# Mutating an antibody Fv against a DUF7344 domain-containing protein

The target was a DUF7344 domain-containing protein from Halorubraceae.

Target sequence: MTSQGLDACLELVADRRRRRIVRELRQTKDGEITVEALVDRLHDSEWAREDDSHLERDRIALHLHHNHLPKMADFDVVEYDADSGTVRYRPHERLEAILDSLPEESIPPSP

Starting Fv, numbered sequentially along each chain: VH: QVQLVQSGAEVVKPGASVKVSCKASGYTFIYGKMHWVRQAPGQGLEWIGSIRTAFEETNYAQKFQGRATLTVDTSISTAYMELSRLRSDDTAVYYCTRRKNNFSPNPRVWGKGTTVTVSS VL: DIVMTQTPLSLSVTPGQPASISCKSSQSLLYSKGYTDLSWYLQKPGQSPQSLIYKASNRVSGVPDRFSGSGSGTDFTLKISRVEAEDVGVYYCGQNIGGPPTFGSGTKVEIK

Backbone model:
Amino acid sequence: MTSQGLDACLELVADRRRRRIVRELRQTKDGEITVEALVDRLHDSEWAREDDSHLERDRIALHLHHNHLPKMADFDVVEYDADSGTVRYRPHERLEAILDSLPEESIPPSP
Amino acid sequence: QVQLVQSGAEVVKPGASVKVSCKASGYTFIYGKMHWVRQAPGQGLEWIGSIRTAFEETNYAQKFQGRATLTVDTSISTAYMELSRLRSDDTAVYYCTRRKNNFSPNPRVWGKGTTVTVSS
Amino acid sequence: DIVMTQTPLSLSVTPGQPASISCKSSQSLLYSKGYTDLSWYLQKPGQSPQSLIYKASNRVSGVPDRFSGSGSGTDFTLKISRVEAEDVGVYYCGQNIGGPPTFGSGTKVEIK
Repeated sequence: MTSQGLDACLELVADRRRRRIVRELRQTKDGEITVEALVDRLHDSEWAREDDSHLERDRIALHLHHNHLPKMADFDVVEYDADSGTVRYRPHERLEAILDSLPEESIPPSP
Repeated sequence: QVQLVQSGAEVVKPGASVKVSCKASGYTFIYGKMHWVRQAPGQGLEWIGSIRTAFEETNYAQKFQGRATLTVDTSISTAYMELSRLRSDDTAVYYCTRRKNNFSPNPRVWGKGTTVTVSS
Repeated sequence: DIVMTQTPLSLSVTPGQPASISCKSSQSLLYSKGYTDLSWYLQKPGQSPQSLIYKASNRVSGVPDRFSGSGSGTDFTLKISRVEAEDVGVYYCGQNIGGPPTFGSGTKVEIK
């Protein structure tokens, strides 16, 4: 792995919300999900919480479309088509190994 | 604009190895993956393999497993394809190719090709 | 591996007449609703392949509107409404949705 590649892995996994997105994608059948379905899963979880409030679905969608999914697509962790609102997880052995080595204290599991 | 500039033609002997380069520009090189495809004279297109650039994660067609090696040098934005134990039926034009951008399926950009001739 | 079958293997066309090329895949290329990663390429004599169509029907910028792609699932068609001399070459379909990328065998288009 290149030094820039290690930096990319660390950047991807440093964001707790992006770690949750990867874990949700790993649990989907065939690794395929719509952005709408992903929003629903995240809305029903701690991902959406800020203080005593809950992010609305449209705000979660904005985070996915404008931050997380484009960044993950840049590193080929997902195949993301904004036009159709579809996401396909592209398993990444090294990234998953890093995620699996992290302590669970900072990442709530999916229900 | 994405550009892929490949190294010049090679004439090599059977049993030798060849290493073809593909210098990329017009995008952030560590993003996405680079594919390698070859075309024998008068034949169609044949996929060799791909490399996820940032992670150096390779995937090879079964036919080329153990003979092809895909690498990258991110300091000069260059991808390489090395093919070992060459034989006459490896004579072909070798292309590097990638998507124009990393979002959604989109058109591909192709290098101009590198002719490799395996001759005794 | 997904097998891509093109027909015809060659096509001789009078200038100004239409041409139609078929590409059939051994498995559905439908990734999601309305999304199919099927591309068409033209390789002009002595050149590398160039993209004409992506996502089955999307014309690449700069490609003349006489080229159109259609189809879904396993059956795809490239149509040229009026063939011109510059359209000579070998046309390939290709997919990258399941396993290794694969290509059709090509259709050589000539002017008669």

All structures and binding outcomes described here were predicted by computation, and none was measured.

## Step 1: VH Tyr31 and VH Phe55

Arginine in place of VH Tyr31, together with tryptophan in place of VH Phe55, lowered predicted affinity. Tyr31, in CDR-H1, had rested against the target's Asp74 and Phe75, while Phe55, in CDR-H2, touched Cys9, Phe75 and His92. The variant could not be placed reliably on the target. Changing both aromatic partners of Phe75 may have spoiled the fit, but neither mutation could be blamed individually.

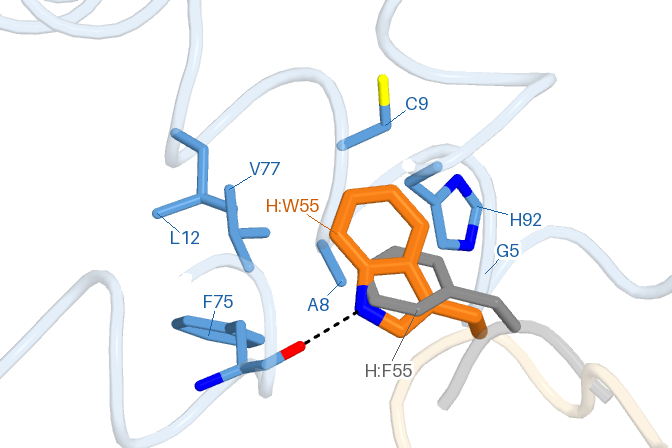
Tryptophan (orange) in place of VH Phe55 (gray), with target residues including Cys9, Phe75 and His92 in blue. Here and below, any dashes link polar atoms that lie close in one sampled model; some don't hold up in repeat predictions, and the text doesn't count them.

## Step 2: VH Arg52

With tyrosine in place of VH Arg52, predicted affinity was lower. This CDR-H2 arginine had formed a salt bridge with the target's Asp76 and hydrogen bonds to the backbone of Asp76, Arg90 and Pro91. No dependable binding geometry emerged for the variant. Tyrosine removed a like charge near target Arg90, but its single hydroxyl probably could not replace the guanidinium group's network.

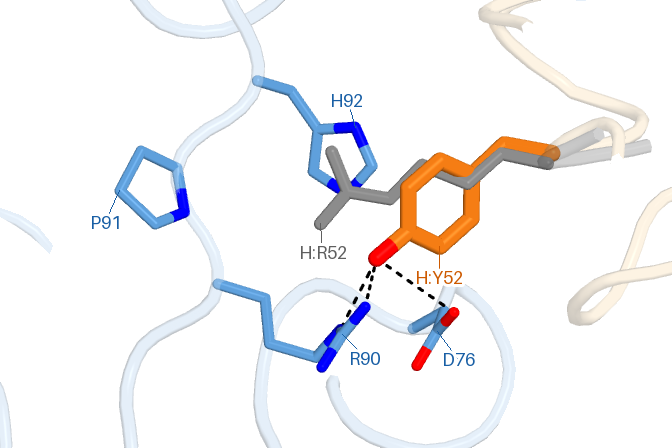
Tyrosine in place of VH Arg52, near target Asp76, Arg90, Pro91 and His92.

## Step 3: VH Phe55

Tyrosine in place of VH Phe55 gave a much lower predicted affinity. The mutation added only a hydroxyl to the ring that had packed against the target's Cys9, Phe75 and His92, yet the modelled complex became uncertain. A largely nonpolar site may have offered that hydroxyl neither room nor a hydrogen-bonding partner.

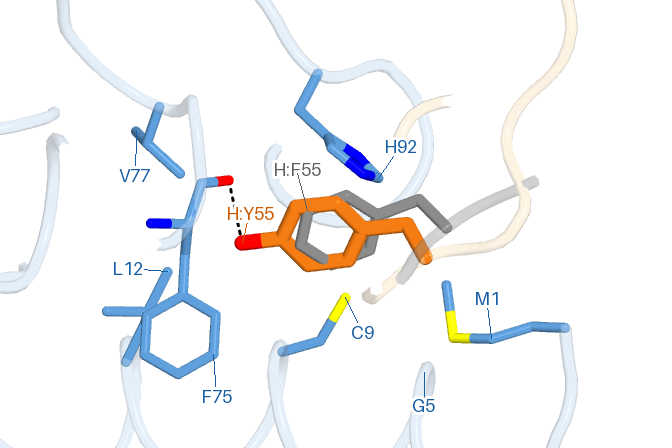
Tyrosine in place of VH Phe55, among target residues including Cys9, Leu12, Phe75 and His92.

## Step 4: VH Thr53

Predicted affinity was lower with histidine in place of VH Thr53. The threonine had made no consistent contact with the target, and the variant's placement was unresolved, so contacts did not explain the result. A bulkier residue might have reshaped CDR-H2 between Arg52 and Phe55.

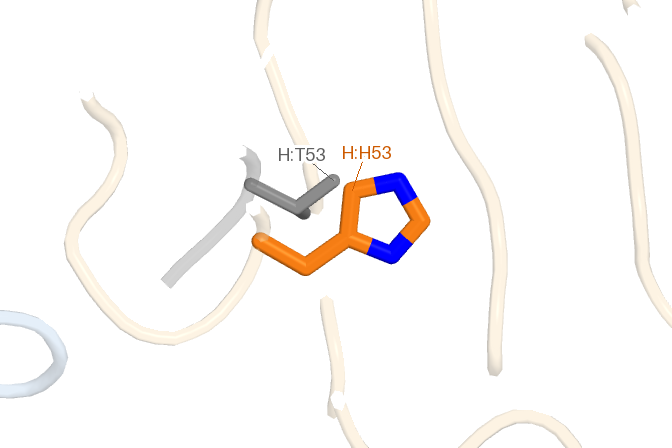
Histidine in place of VH Thr53, with no target residue near enough to be drawn.

## Step 5: VH Ile30 and VH Phe55

Valine in place of VH Ile30, combined with glutamate in place of VH Phe55, left predicted affinity far lower. Ile30, in CDR-H1, had touched the target's Gln4. No trustworthy complex was obtained. Putting a carboxylate into the ring's nonpolar site seemed more disruptive than trimming isoleucine, although this step did not separate the effects.

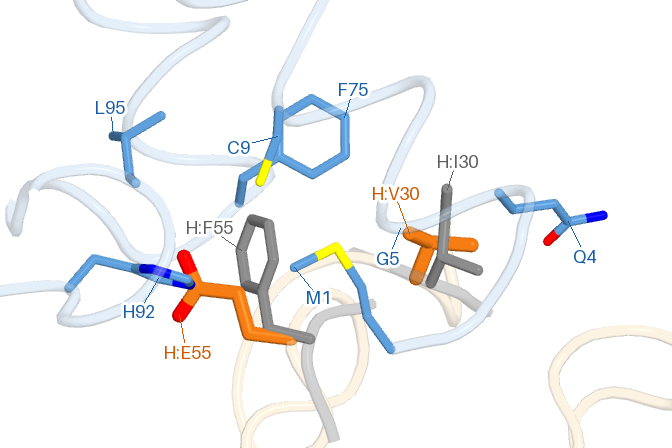
Valine in place of VH Ile30 and glutamate in place of VH Phe55, overlaid on the earlier pose near target Gln4, Cys9, Phe75 and His92.

## Step 6: VH Phe55

Threonine in place of VH Phe55 lowered predicted affinity sharply. The variant had no well-defined position on the target. A short, partly polar side chain probably could not span the space between target Cys9, Phe75 and His92 as the ring had. The starting Fv remained the best design so far.

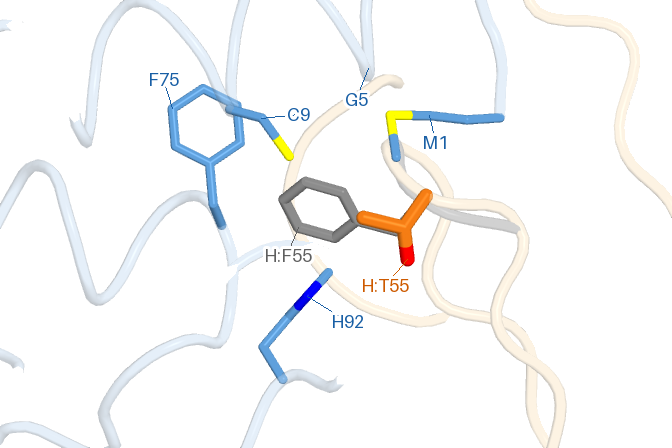
Threonine in place of VH Phe55, superimposed on the earlier pose beside target Cys9, Phe75 and His92.

## Step 7: VL Lys33 and VL Asp37

With leucine in place of VL Lys33 and tyrosine in place of VL Asp37, both in CDR-L1, predicted affinity was higher. Lys33 had lacked a lasting contact, whereas leucine packed along the target strand bearing Glu32, Ile33 and Thr34. Asp37 had sat near the like-charged target Glu79, whereas tyrosine hydrogen-bonded to Glu32.

Elsewhere, VH Asn102 gained a hydrogen bond to target Asp74 and VL Tyr31 one to the backbone of Asp30, while VL Lys55 lost its salt bridge with Asp83. Added packing and reduced repulsion may both have helped, but their shares were unknown. Both mutations were carried forward.

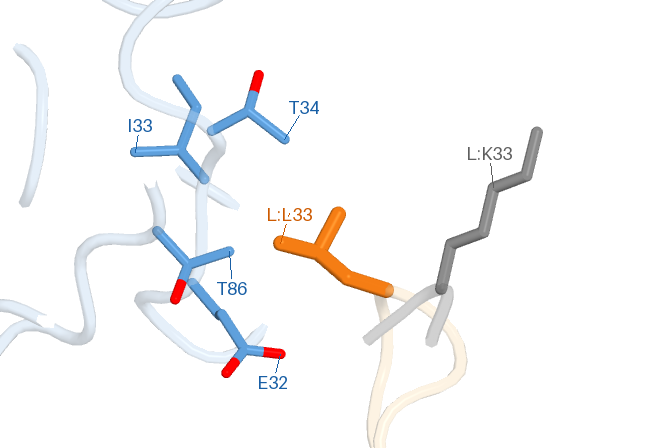
Leucine in place of VL Lys33, with the old binder overlaid on the new pose, beside target Glu32, Ile33, Thr34 and Thr86.

## Step 8: VL Tyr31

Aspartate in place of VL Tyr31 brought predicted affinity below that of the best design so far. This CDR-L1 tyrosine had bonded to the target's Asp30 backbone and packed against Asp30, Glu32 and Arg88. Aspartate retained only the contact with Glu32, now setting negative charges side by side. The hydrogen bonds from VL Tyr37 and VH Asn102 also disappeared, though new backbone bonds formed elsewhere. Shorter reach and repulsion were plausible causes.

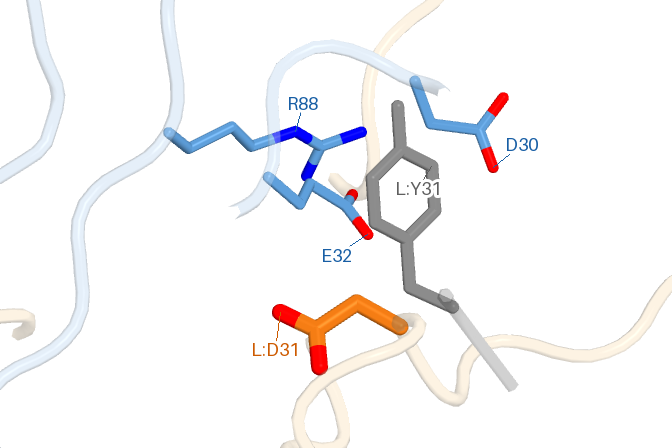
Aspartate in place of VL Tyr31, near target Asp30, Glu32 and Arg88.

## Step 9: VH Gly32

Predicted affinity was much lower with lysine in place of VH Gly32. The glycine, in CDR-H1, had made a backbone-to-backbone hydrogen bond with the target's Asp74. The variant could not be positioned with confidence. Although acidic residues lay nearby, such a close approach probably left no room for a long side chain, or required a backbone shape that favors glycine.

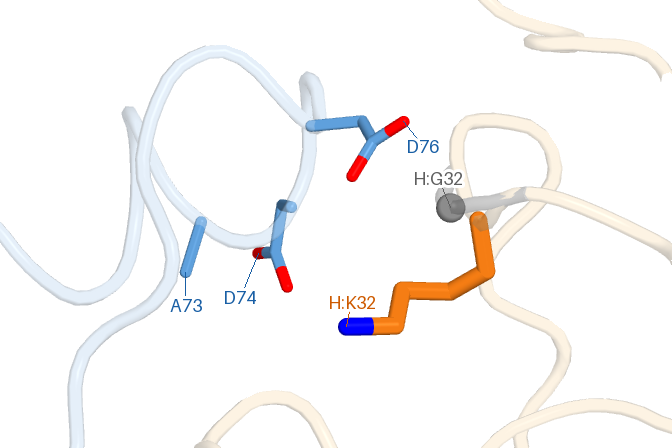
Lysine in place of VH Gly32, near target Ala73, Asp74 and Asp76.

## Step 10: VH Phe55

Serine in place of VH Phe55 made predicted affinity far lower. In the best design so far, the ring touched the target's Ala8 and Val77 as well as Cys9, Phe75 and His92. The serine variant yielded no reliable structure of the complex. Like threonine, it was presumably too small and polar to fill this hydrophobic site.

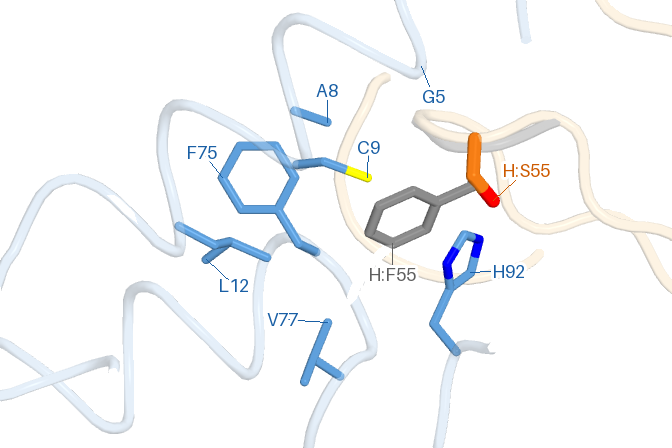
Serine in place of VH Phe55, overlaid on the earlier pose among target Ala8, Cys9, Phe75, Val77 and His92.

## Step 11: VH Arg52

Tyrosine in place of VH Arg52, now alongside the CDR-L1 mutations, gave a much lower predicted affinity. Arginine had still bridged to the target's Asp76 and bonded to the backbone of Asp76, Arg90 and Pro91. As in step 2, the variant's binding mode was uncertain. The added VL contacts apparently could not compensate for losing this polar anchor.

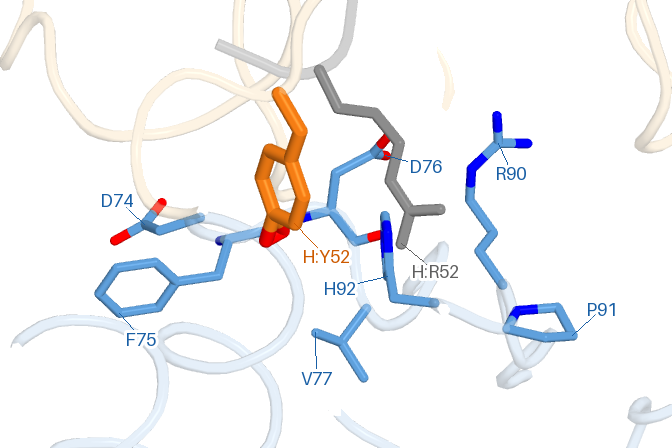
Tyrosine in place of VH Arg52, among target residues including Asp76, Arg90, Pro91 and His92.

## Step 12: VL Tyr31

With lysine in place of VL Tyr31, predicted affinity was much higher. Like tyrosine, lysine bonded to the target's Asp30 backbone and packed against Asp30 and Glu32, but it exchanged packing on Arg88 for a nearby like charge. The backbones of VL Ser32 and VL Asn96 gained hydrogen bonds to target Asp30 and Arg88, respectively.

Lysine formed no salt bridge. Still, the contrast with aspartate suggested that this acidic patch preferred a long, positive side chain, despite Arg88. The mutation joined the best design so far.

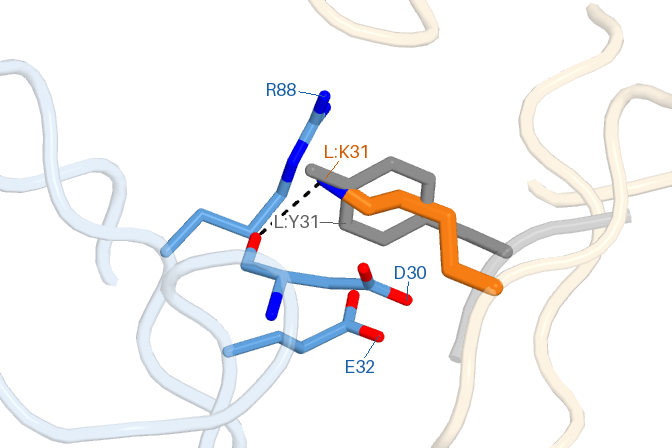
Lysine in place of VL Tyr31, near target Asp30, Glu32 and Arg88.

## Step 13: VL Asn96

Phenylalanine in place of VL Asn96 lowered predicted affinity. The backbone of this CDR-L3 asparagine had hydrogen-bonded to the target's Arg88, whereas phenylalanine made no persistent contact. VL Lys31 also lost its bond to target Asp30, and VL Tyr37 its packing on Arg88, although neighboring residues gained contacts. Since the bond at position 96 came from the backbone, the ring probably acted indirectly by shifting the loops.

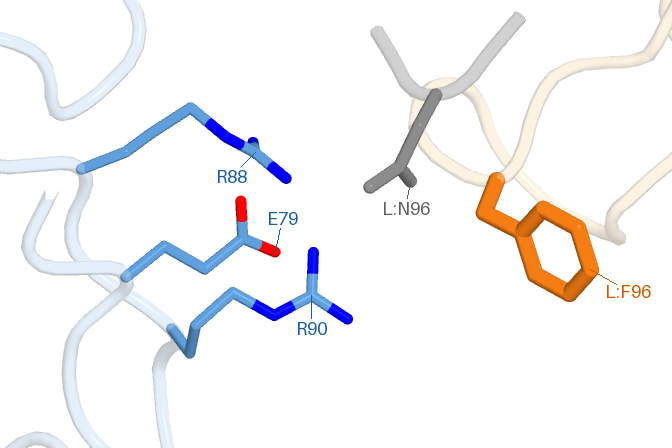
Phenylalanine in place of VL Asn96, near target Glu79, Arg88 and Arg90.

## Step 14: VH Phe55

Predicted affinity was again far lower when tyrosine stood in place of VH Phe55, this time in the design carrying VL Lys31. The packing against target Ala8, Cys9, Phe75, Val77 and His92 gave way to an ill-defined complex. The agreement with step 3 suggested that an aromatic ring was not enough, and that its tip needed to be nonpolar.

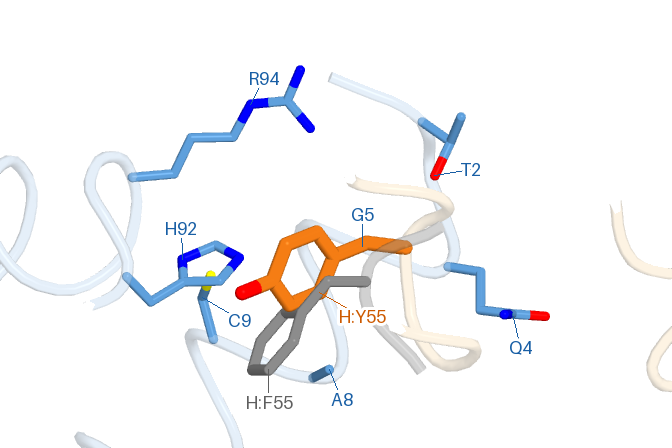
Tyrosine in place of VH Phe55, superimposed on the earlier pose near target Gly5, Ala8, Cys9 and His92.

## Step 15: VH Phe55 and VL Ser32

Tyrosine in place of VH Phe55, paired with glutamate in place of VL Ser32, also left predicted affinity much lower. Ser32, in CDR-L1, had touched the target's Asp30 and bonded to it through its own backbone. No convincing arrangement was found for the variant. Glutamate might have repelled Asp30, but tyrosine alone had already caused a large drop, so glutamate's effect remained unknown.

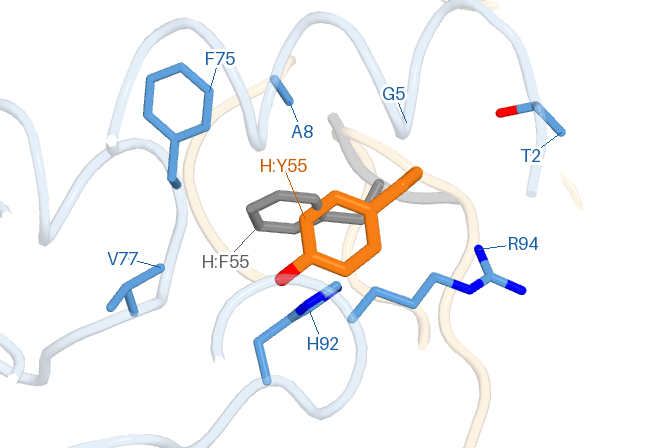
Tyrosine in place of VH Phe55, overlaid on the earlier pose near target Ala8, Phe75, Val77 and His92.

## Step 16: VH Ile30

Arginine in place of VH Ile30 gave a higher predicted affinity. Isoleucine had touched the target's Gln4, whereas arginine formed a salt bridge with Glu11 on the same helix and packed against Phe75. VH Ala54 lost a backbone hydrogen bond to Gln4. Arginine's length probably let it combine nonpolar packing with a charge pair beyond isoleucine's reach. The mutation was kept.

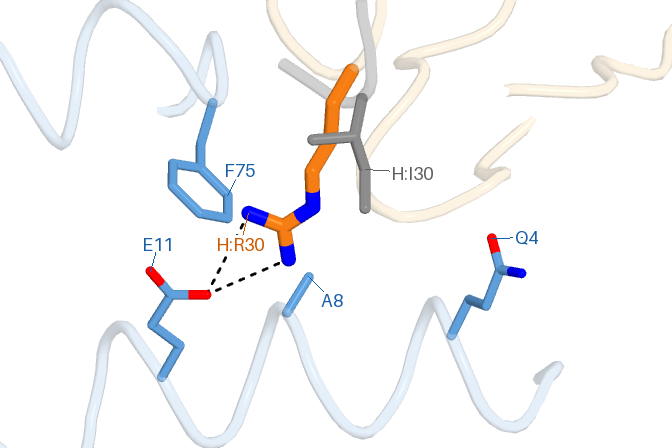
Arginine in place of VH Ile30, near target Gln4, Ala8, Glu11 and Phe75.

## The final design and the target's preferences

The best design overall carried arginine at VH 30, lysine at VL 31, leucine at VL 33 and tyrosine at VL 37. Its interface was modelled with confidence, and its predicted affinity was much higher than that of the starting Fv.

Final sequence: VH: QVQLVQSGAEVVKPGASVKVSCKASGYTFRYGKMHWVRQAPGQGLEWIGSIRTAFEETNYAQKFQGRATLTVDTSISTAYMELSRLRSDDTAVYYCTRRKNNFSPNPRVWGKGTTVTVSS VL: DIVMTQTPLSLSVTPGQPASISCKSSQSLLKSLGYTYLSWYLQKPGQSPQSLIYKASNRVSGVPDRFSGSGSGTDFTLKISRVEAEDVGVYYCGQNIGGPPTFGSGTKVEIK

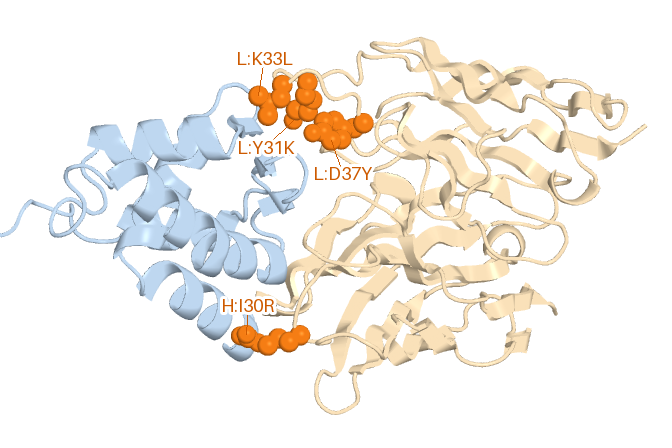
The final complex, with the target in pale blue, the binder in pale orange and the side chains differing from the start as orange spheres.

On VH, the predictions favored phenylalanine at position 55, against the target's Ala8, Cys9, Leu12, Phe75, Val77 and His92. They also favored arginine at 52 for bonding to the target backbone, glycine at 32 for approaching Asp74, and arginine at 30 for reaching Glu11.

On VL, they favored a long, positive side chain at 31, beside target Asp30 and Glu32. Leucine at 33 and tyrosine at 37, supported only as a pair, supplied packing and a hydrogen bond along the strand bearing Glu32. Asparagine at 96 preserved a backbone bond to Arg88.

The predictions argued against small or polar residues at VH 55, even tyrosine, and against tyrosine at VH 52. They also disfavored added bulk at VH 32, VH 53 and VL 96, and a negative charge at VL 31.